# Side-chain replacements in a nanobody modelled against an ImmA/IrrE peptidase

The target was an ImmA/IrrE family metallo-endopeptidase from Mammaliicoccus.

Target sequence: MKIEEIVNDLTAYTIIDKYDLNIDYISNIHDIIIVYHDTISAYLKFNKHDVIYIKKDTKDKMWSTFCHEFGHYILHHTNQLKMNKLYNEKQEFQAEKFSLLFRMPERLTVSNELWTVDKLVQYFKVSYSDAHARIELLMNRSKTHRLVGVKSI

Starting nanobody (VHH), numbered sequentially along the chain: EVQLLESGGGEVQPGGSLRLSCAASGFTLESHSTSWYRQAPGKQREWVSTIQTSGYINYAESVKGRFTISRDNAKNTLYLQMSSLRAEDTAVYYCATFTRLPGGRGLPYIVYWGQGTLVTVKP

A model of the two together, with the target as the first chain:
Amino acid sequence: MKIEEIVNDLTAYTIIDKYDLNIDYISNIHDIIIVYHDTISAYLKFNKHDVIYIKKDTKDKMWSTFCHEFGHYILHHTNQLKMNKLYNEKQEFQAEKFSLLFRMPERLTVSNELWTVDKLVQYFKVSYSDAHARIELLMNRSKTHRLVGVKSI
Amino acid sequence: EVQLLESGGGEVQPGGSLRLSCAASGFTLESHSTSWYRQAPGKQREWVSTIQTSGYINYAESVKGRFTISRDNAKNTLYLQMSSLRAEDTAVYYCATFTRLPGGRGLPYIVYWGQGTLVTVKP
């Protein structure tokens, strides 16, 4: 299953508007324990618990960091107990792609007609670089797939 | 059919206490992450507290030390004990549960909301 399909499935019934895009809501849905840490960010499974460590930073940076580690939780199952788990370059690319897609969900983007970089930045409060990358992913997806999120009147 | 029904709201003086209840039917609270949220007029919905399926409990910073979430599994009921109430706690309080769709691989989750119960802290 493609990462776009995974994110669309994750967000279909849980993300109603942009205010649902936050660490507390998402972590509680998925039974993920959040630990704010001075120096590290990581996802790990400890015994039967899923834990995401988030390096303390600005609110927006911590949200981006969470979505990257949440990408590892969703895409890259691990039974490792070690804090310094290494992901290969493909897995890191996948986690970053996941992060972009999850922070700017297709359904919300389509239903709110956010077809420009400026509109994505304004609506989701993301960087111009991230919004540009998101538009490219969306346009490439639309070449081969019908997008989700048609807004009802 | 999954249903969540909040009760226990009302008017209270500053510094007062209230206990909210959320009766669940159509599913077992113990098997799901369940939360309290609140929404004041003209404001966005705000997370208050959650009991995760593991029993792990967390609170919004604004309510830590004043609110206590709990669950009675025999009654299939979620509670929010509120104390030291302030004017800014005035809101409609909702319970919510998060469940997986039947037959899925754990994705996607679906969210059920209750109708809400109004808490008013007098100025």

All structures and effects on binding were predicted by computer rather than measured.

## The CDR1, CDR2 and CDR3 contacts

The first design carried S33R in CDR1, where the binder's Ser33 hydrogen-bonded to the backbone of target Asn28. In this variant, the predicted hold on the target was far weaker, and the starting design remained the parent sequence. No reliable complex emerged, possibly because arginine was too bulky for a site so close to the target's backbone.

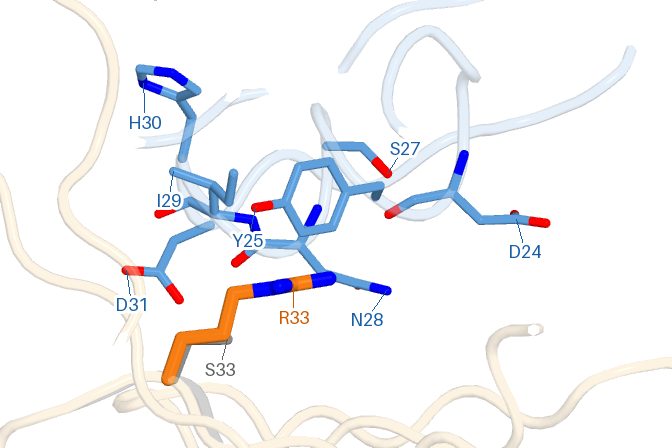
S33R laid onto the earlier pose near target Asn28 and Asp31, with the old side chain gray, the new one orange and target residues blue. Throughout, dashed lines are the polar contacts of just the one model drawn; only those that persist from model to model count as bonds in the text.

Q52S shortened a CDR2 glutamine that hydrogen-bonded to target Asn28 and the Ile32 backbone while resting against Asp31. Grafting it onto the parent sequence greatly loosened the modelled grip, and it was dropped. The binder could not be placed with confidence; serine was probably too short to bridge these partners.

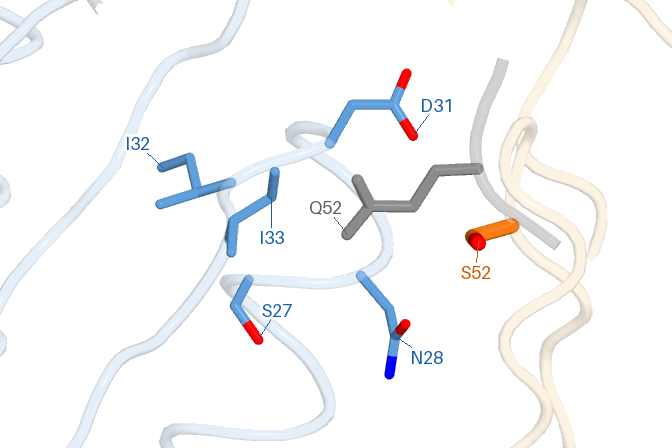
Q52S beside target Asn28, Asp31 and Ile32.

T53N+F98L altered two loops. In CDR2, Thr53 lay against target Asp31 and hydrogen-bonded to it through both backbone and side chain, while Phe98 in CDR3 contacted target Tyr25 and Ile29. The model expected binding to fall sharply, and the pair was discarded. No dependable pose was found, and this design alone could not apportion the loss.

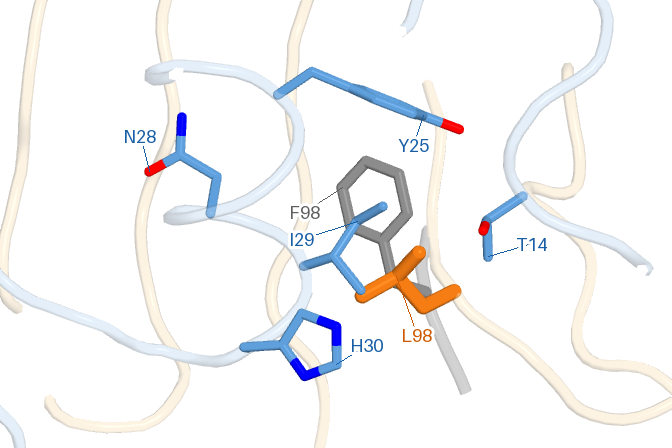
F98L laid onto the earlier pose near target Tyr25 and Ile29.

V111D placed an acid in CDR3, where valine grazed target Thr14 and Tyr25. The variant's computed hold was far weaker, so valine stayed. Its pose was uncertain, but a carboxylate may have been costly to strip of water at this site.

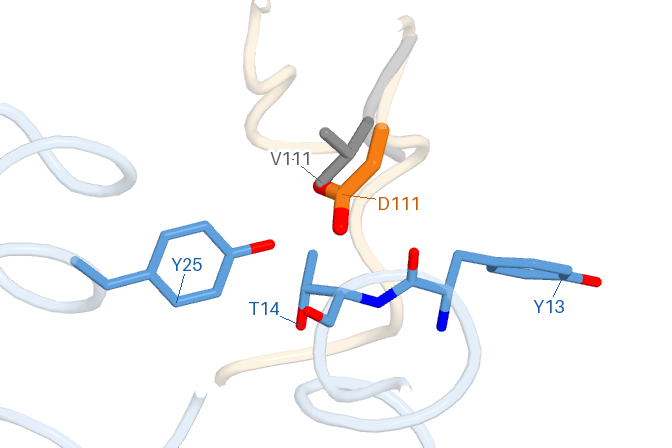
V111D laid onto the earlier pose near target Tyr13, Thr14 and Tyr25.

T53N was then made alone, replacing the threonine bonded to target Asp31. It loosened the predicted grip, gave no trustworthy pose and was not kept. Asparagine may have presented its polar groups in an unsuitable geometry. The loss was smaller than with T53N+F98L, suggesting that leucine at binder position 98 had added a penalty.

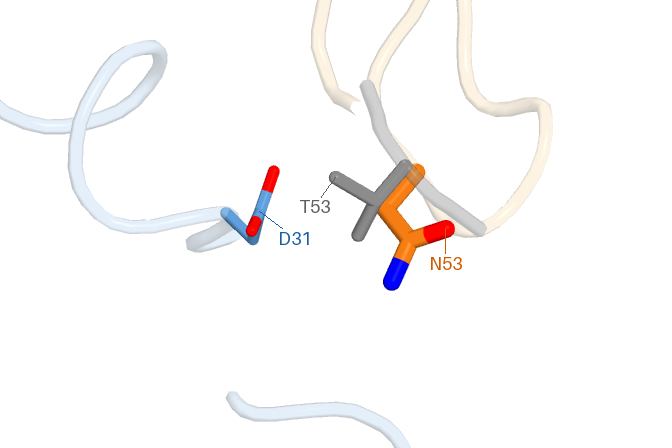
T53N beside target Asp31.

S54H enlarged a CDR2 serine that only brushed target His49. Binding was expected to hold about level, and the parent sequence was retained. The histidine settled against target Ile33 and His49, but this extra contact apparently brought no net benefit.

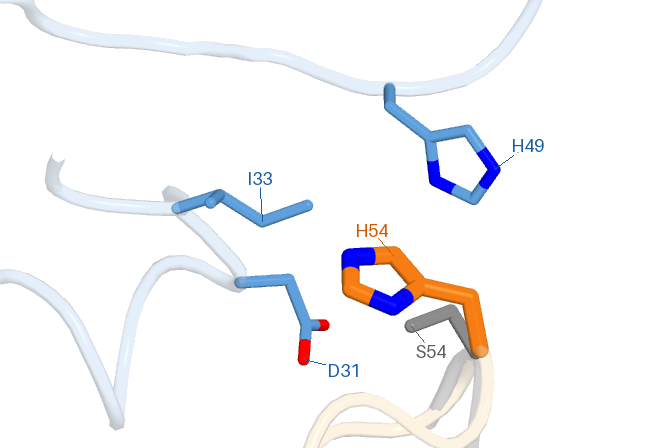
S54H with target Asp31, Ile33 and His49.

Y56M exchanged the CDR2 tyrosine lying against target Ile33 for a flexible, nonpolar chain. In this variant, the modelled hold was far weaker, and tyrosine stayed. No convincing complex formed, suggesting that methionine could not substitute for a flat, rigid ring.

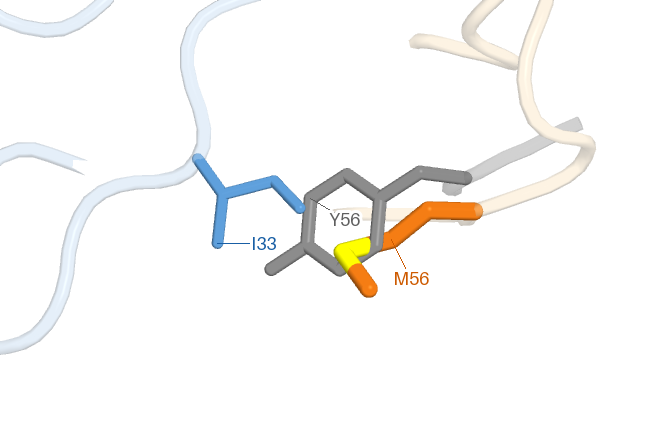
Y56M beside target Ile33.

I110R introduced a positive charge in CDR3, where isoleucine skimmed target Tyr13 and Thr14. Grafting it in improved the predicted grip, and the variant became the parent sequence. Arg110 made no persistent target contact in this design, so the contacts did not explain the gain.

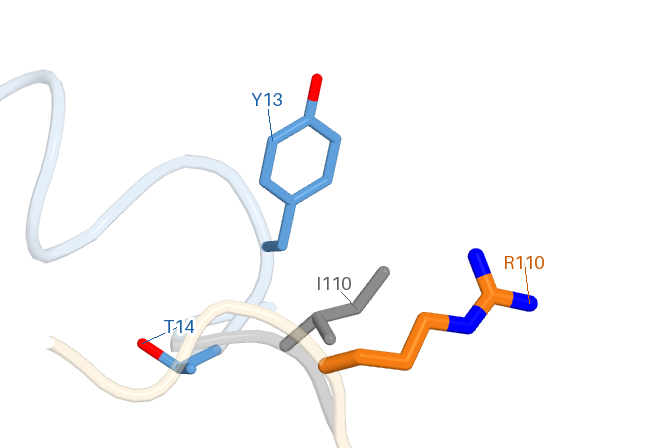
I110R near target Tyr13 and Thr14.

## Around target Asp31 and the target's N-terminus

T53R replaced the CDR2 threonine that hydrogen-bonded to target Asp31. The model expected binding to stay about the same, and the replacement was not adopted. Arginine preserved the backbone hydrogen bond and the packing, and formed a salt bridge with Asp31. That charge pair plausibly compensated for the lost hydroxyl in a way that neutral asparagine could not.

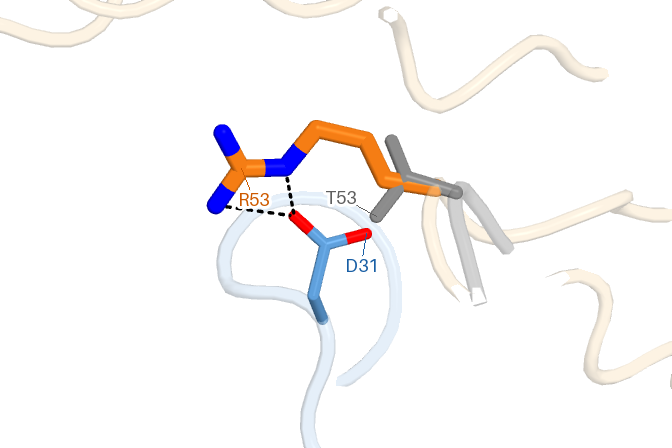
T53R beside target Asp31.

G106Y added an aromatic side chain at a CDR3 glycine with no lasting target contact. The variant's computed hold was stronger, and it became the parent sequence. Tyr106 lay against target Met1 and Ile6, while the binder's Leu107 lost contact with target Leu10. The newly covered nonpolar surface probably outweighed that loss.

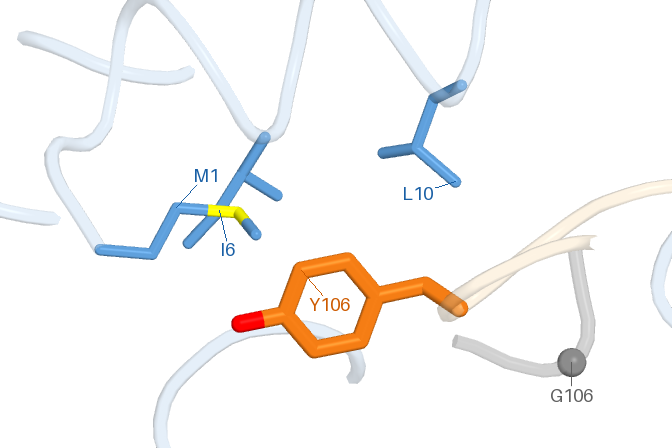
G106Y near target Met1, Ile6 and Leu10, with the old binder laid onto the new pose.

S33G removed the CDR1 side chain that bonded to the backbone of target Asn28. This loosened the modelled grip, so serine was kept. Glycine only grazed target Asp31, and the binder's Thr53 no longer packed against that residue. Together with S33R, this suggested that the site needed a small side chain able to form a hydrogen bond.

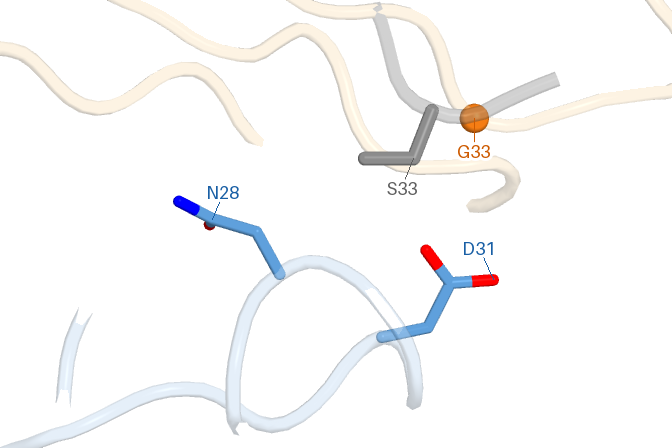
S33G with target Asn28 and Asp31.

Q52E turned the CDR2 amide that engaged target Asn28, Asp31 and Ile32 into a similarly sized acid. Binding was predicted to fall steeply, and the design was set aside. No reliable pose was obtained. Glutamate lacks glutamine's side-chain hydrogen-bond donor and may also have been repelled by Asp31, so length alone appeared insufficient.

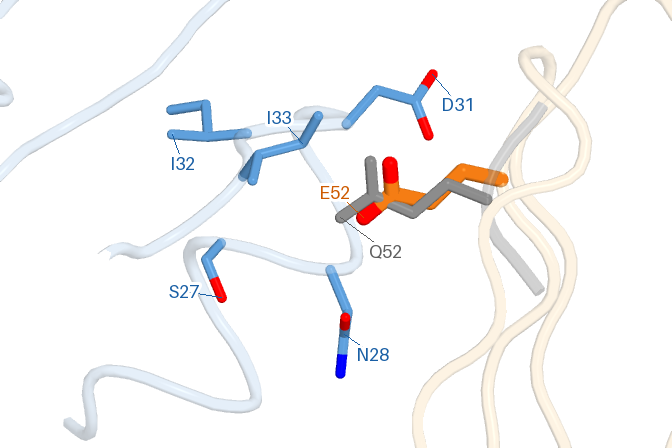
Q52E beside target Asn28, Asp31 and Ile32.

Y56F+L107N removed the hydroxyl from the CDR2 ring on target Ile33 and replaced a CDR3 leucine that then had no stable target contact. The predicted hold was essentially unchanged, and neither replacement was carried forward. Phe56 still rested on Ile33, and Asn107 found no regular partner. Set against Y56M, this suggested that the ring mattered more than its hydroxyl, although Y56F was not tested alone.

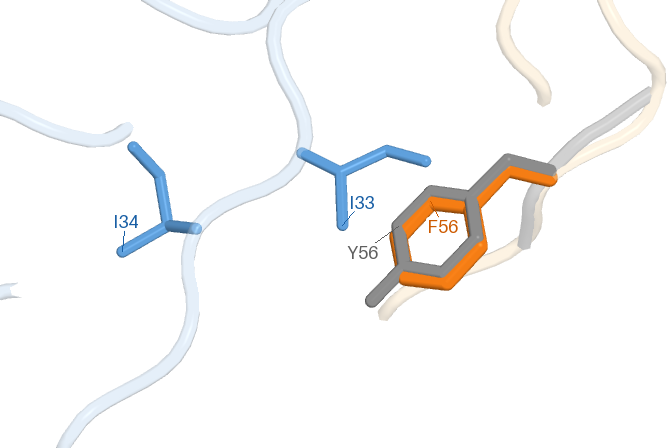
Y56F with target Ile33 and Ile34.

## CDR3 along target Leu10, Tyr13 and Tyr25

P108A replaced a CDR3 proline that sat against target Leu10. Grafting it onto the parent sequence improved the computed grip, and it was kept. Ala108 touched target Asp9 and Leu10 only lightly. Elsewhere in the binder, Leu107 gained contact with target Tyr73, and Val111 lost its packing against target Thr14. Releasing proline's backbone constraint may have let the loop settle more favorably.

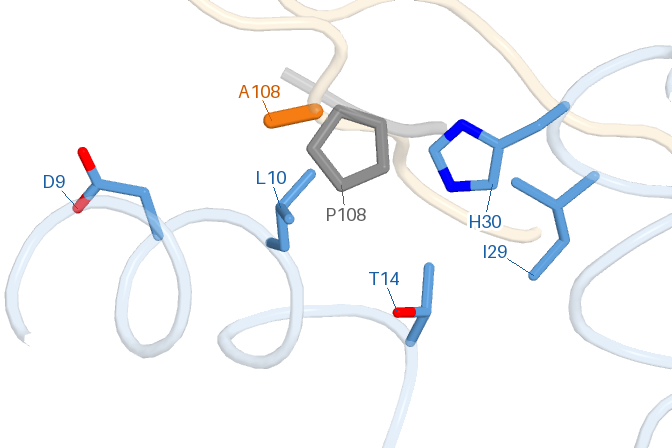
P108A near target Asp9, Leu10 and Thr14.

F98Y+V111T introduced hydroxyls at two CDR3 sites: Phe98 contacted target Tyr25 and Ile29, and Val111 brushed target Tyr13, Thr14 and Tyr25. The model expected binding to rise, and both replacements entered the parent sequence. Tyr98 lay against target Asn28 and Ile29. Thr111 packed against and hydrogen-bonded to target Tyr25, and its backbone bonded to that of target Tyr13. The binder's Thr53 lost its packing against target Asp31. Threonine plausibly suited the site by adding polarity to valine's shape without aspartate's charge, but neither replacement could be credited separately.

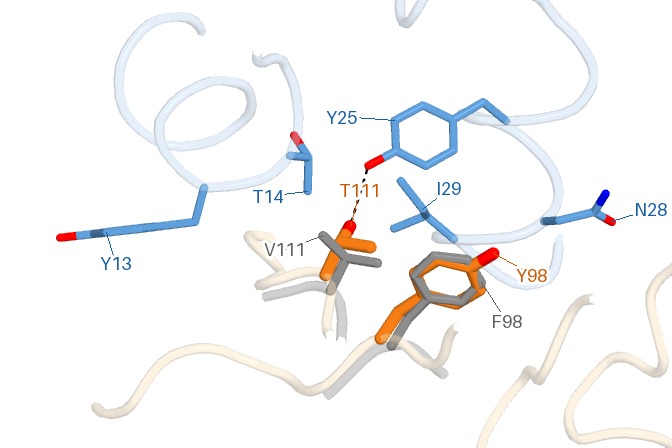
F98Y+V111T with target Tyr13, Tyr25, Asn28 and Ile29.

R110A truncated the CDR3 arginine, which by now rested against target Tyr13. The variant's predicted hold was far weaker, and arginine was retained. Ala110 merely skimmed target Tyr13 and Thr14. The binder's Ala108 lost the packing it had by then made with target Leu10, although Thr53 regained its own with target Asp31. The long arginine chain may have both covered Tyr13 and supported the loop.

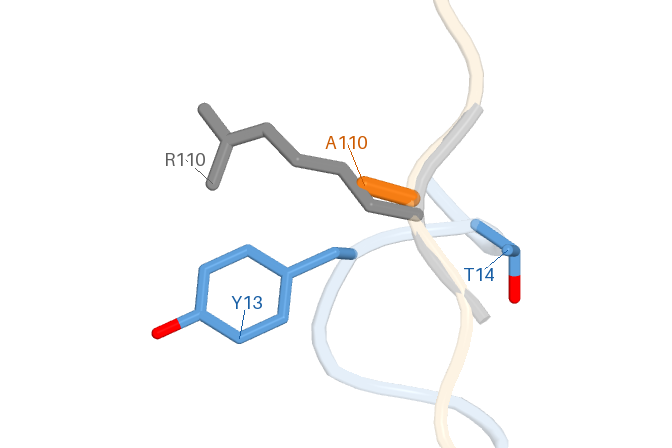
R110A near target Tyr13 and Thr14.

## The interface as a whole

The best design carried F98Y+G106Y+P108A+I110R+V111T, all in CDR3. It had a confidently modelled interface and was predicted to bind far better than the starting nanobody.

Final sequence: EVQLLESGGGEVQPGGSLRLSCAASGFTLESHSTSWYRQAPGKQREWVSTIQTSGYINYAESVKGRFTISRDNAKNTLYLQMSSLRAEDTAVYYCATYTRLPGGRYLAYRTYWGQGTLVTVKP

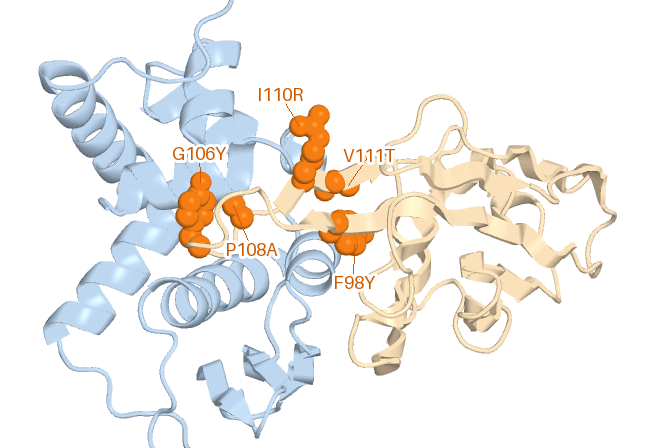
The final complex, with the target pale blue, the binder pale orange and side chains that differ from the start as orange spheres.

Around target Asn28 and Asp31, the predictions favored preserving the binder's polar network: a small hydroxyl at position 33, glutamine at 52, and threonine or arginine at 53. An aromatic ring at binder position 56 suited target Ile33. The binder's Thr50 and Asn58 also bonded to Asn28, and framework Gln44 and Trp47 contacted target Tyr19 and Asp24, respectively, but these positions were not varied.

In CDR3, the predictions favored tyrosine at 98 together with threonine at 111, alanine at 108 beside target Leu10, and arginine at 110 against target Tyr13. Tyrosine at 106 was also favored, although its contacts did not persist in the final model. Further packing came from Leu101 on target Tyr13, Leu107 on target Tyr73 and Ile74, and Tyr109 on target Ile29 and His30.

The predictions argued against acids at binder positions 52 and 111, arginine or glycine at 33, serine at 52, asparagine at 53, methionine at 56, alanine at 110 and, less certainly, leucine at 98.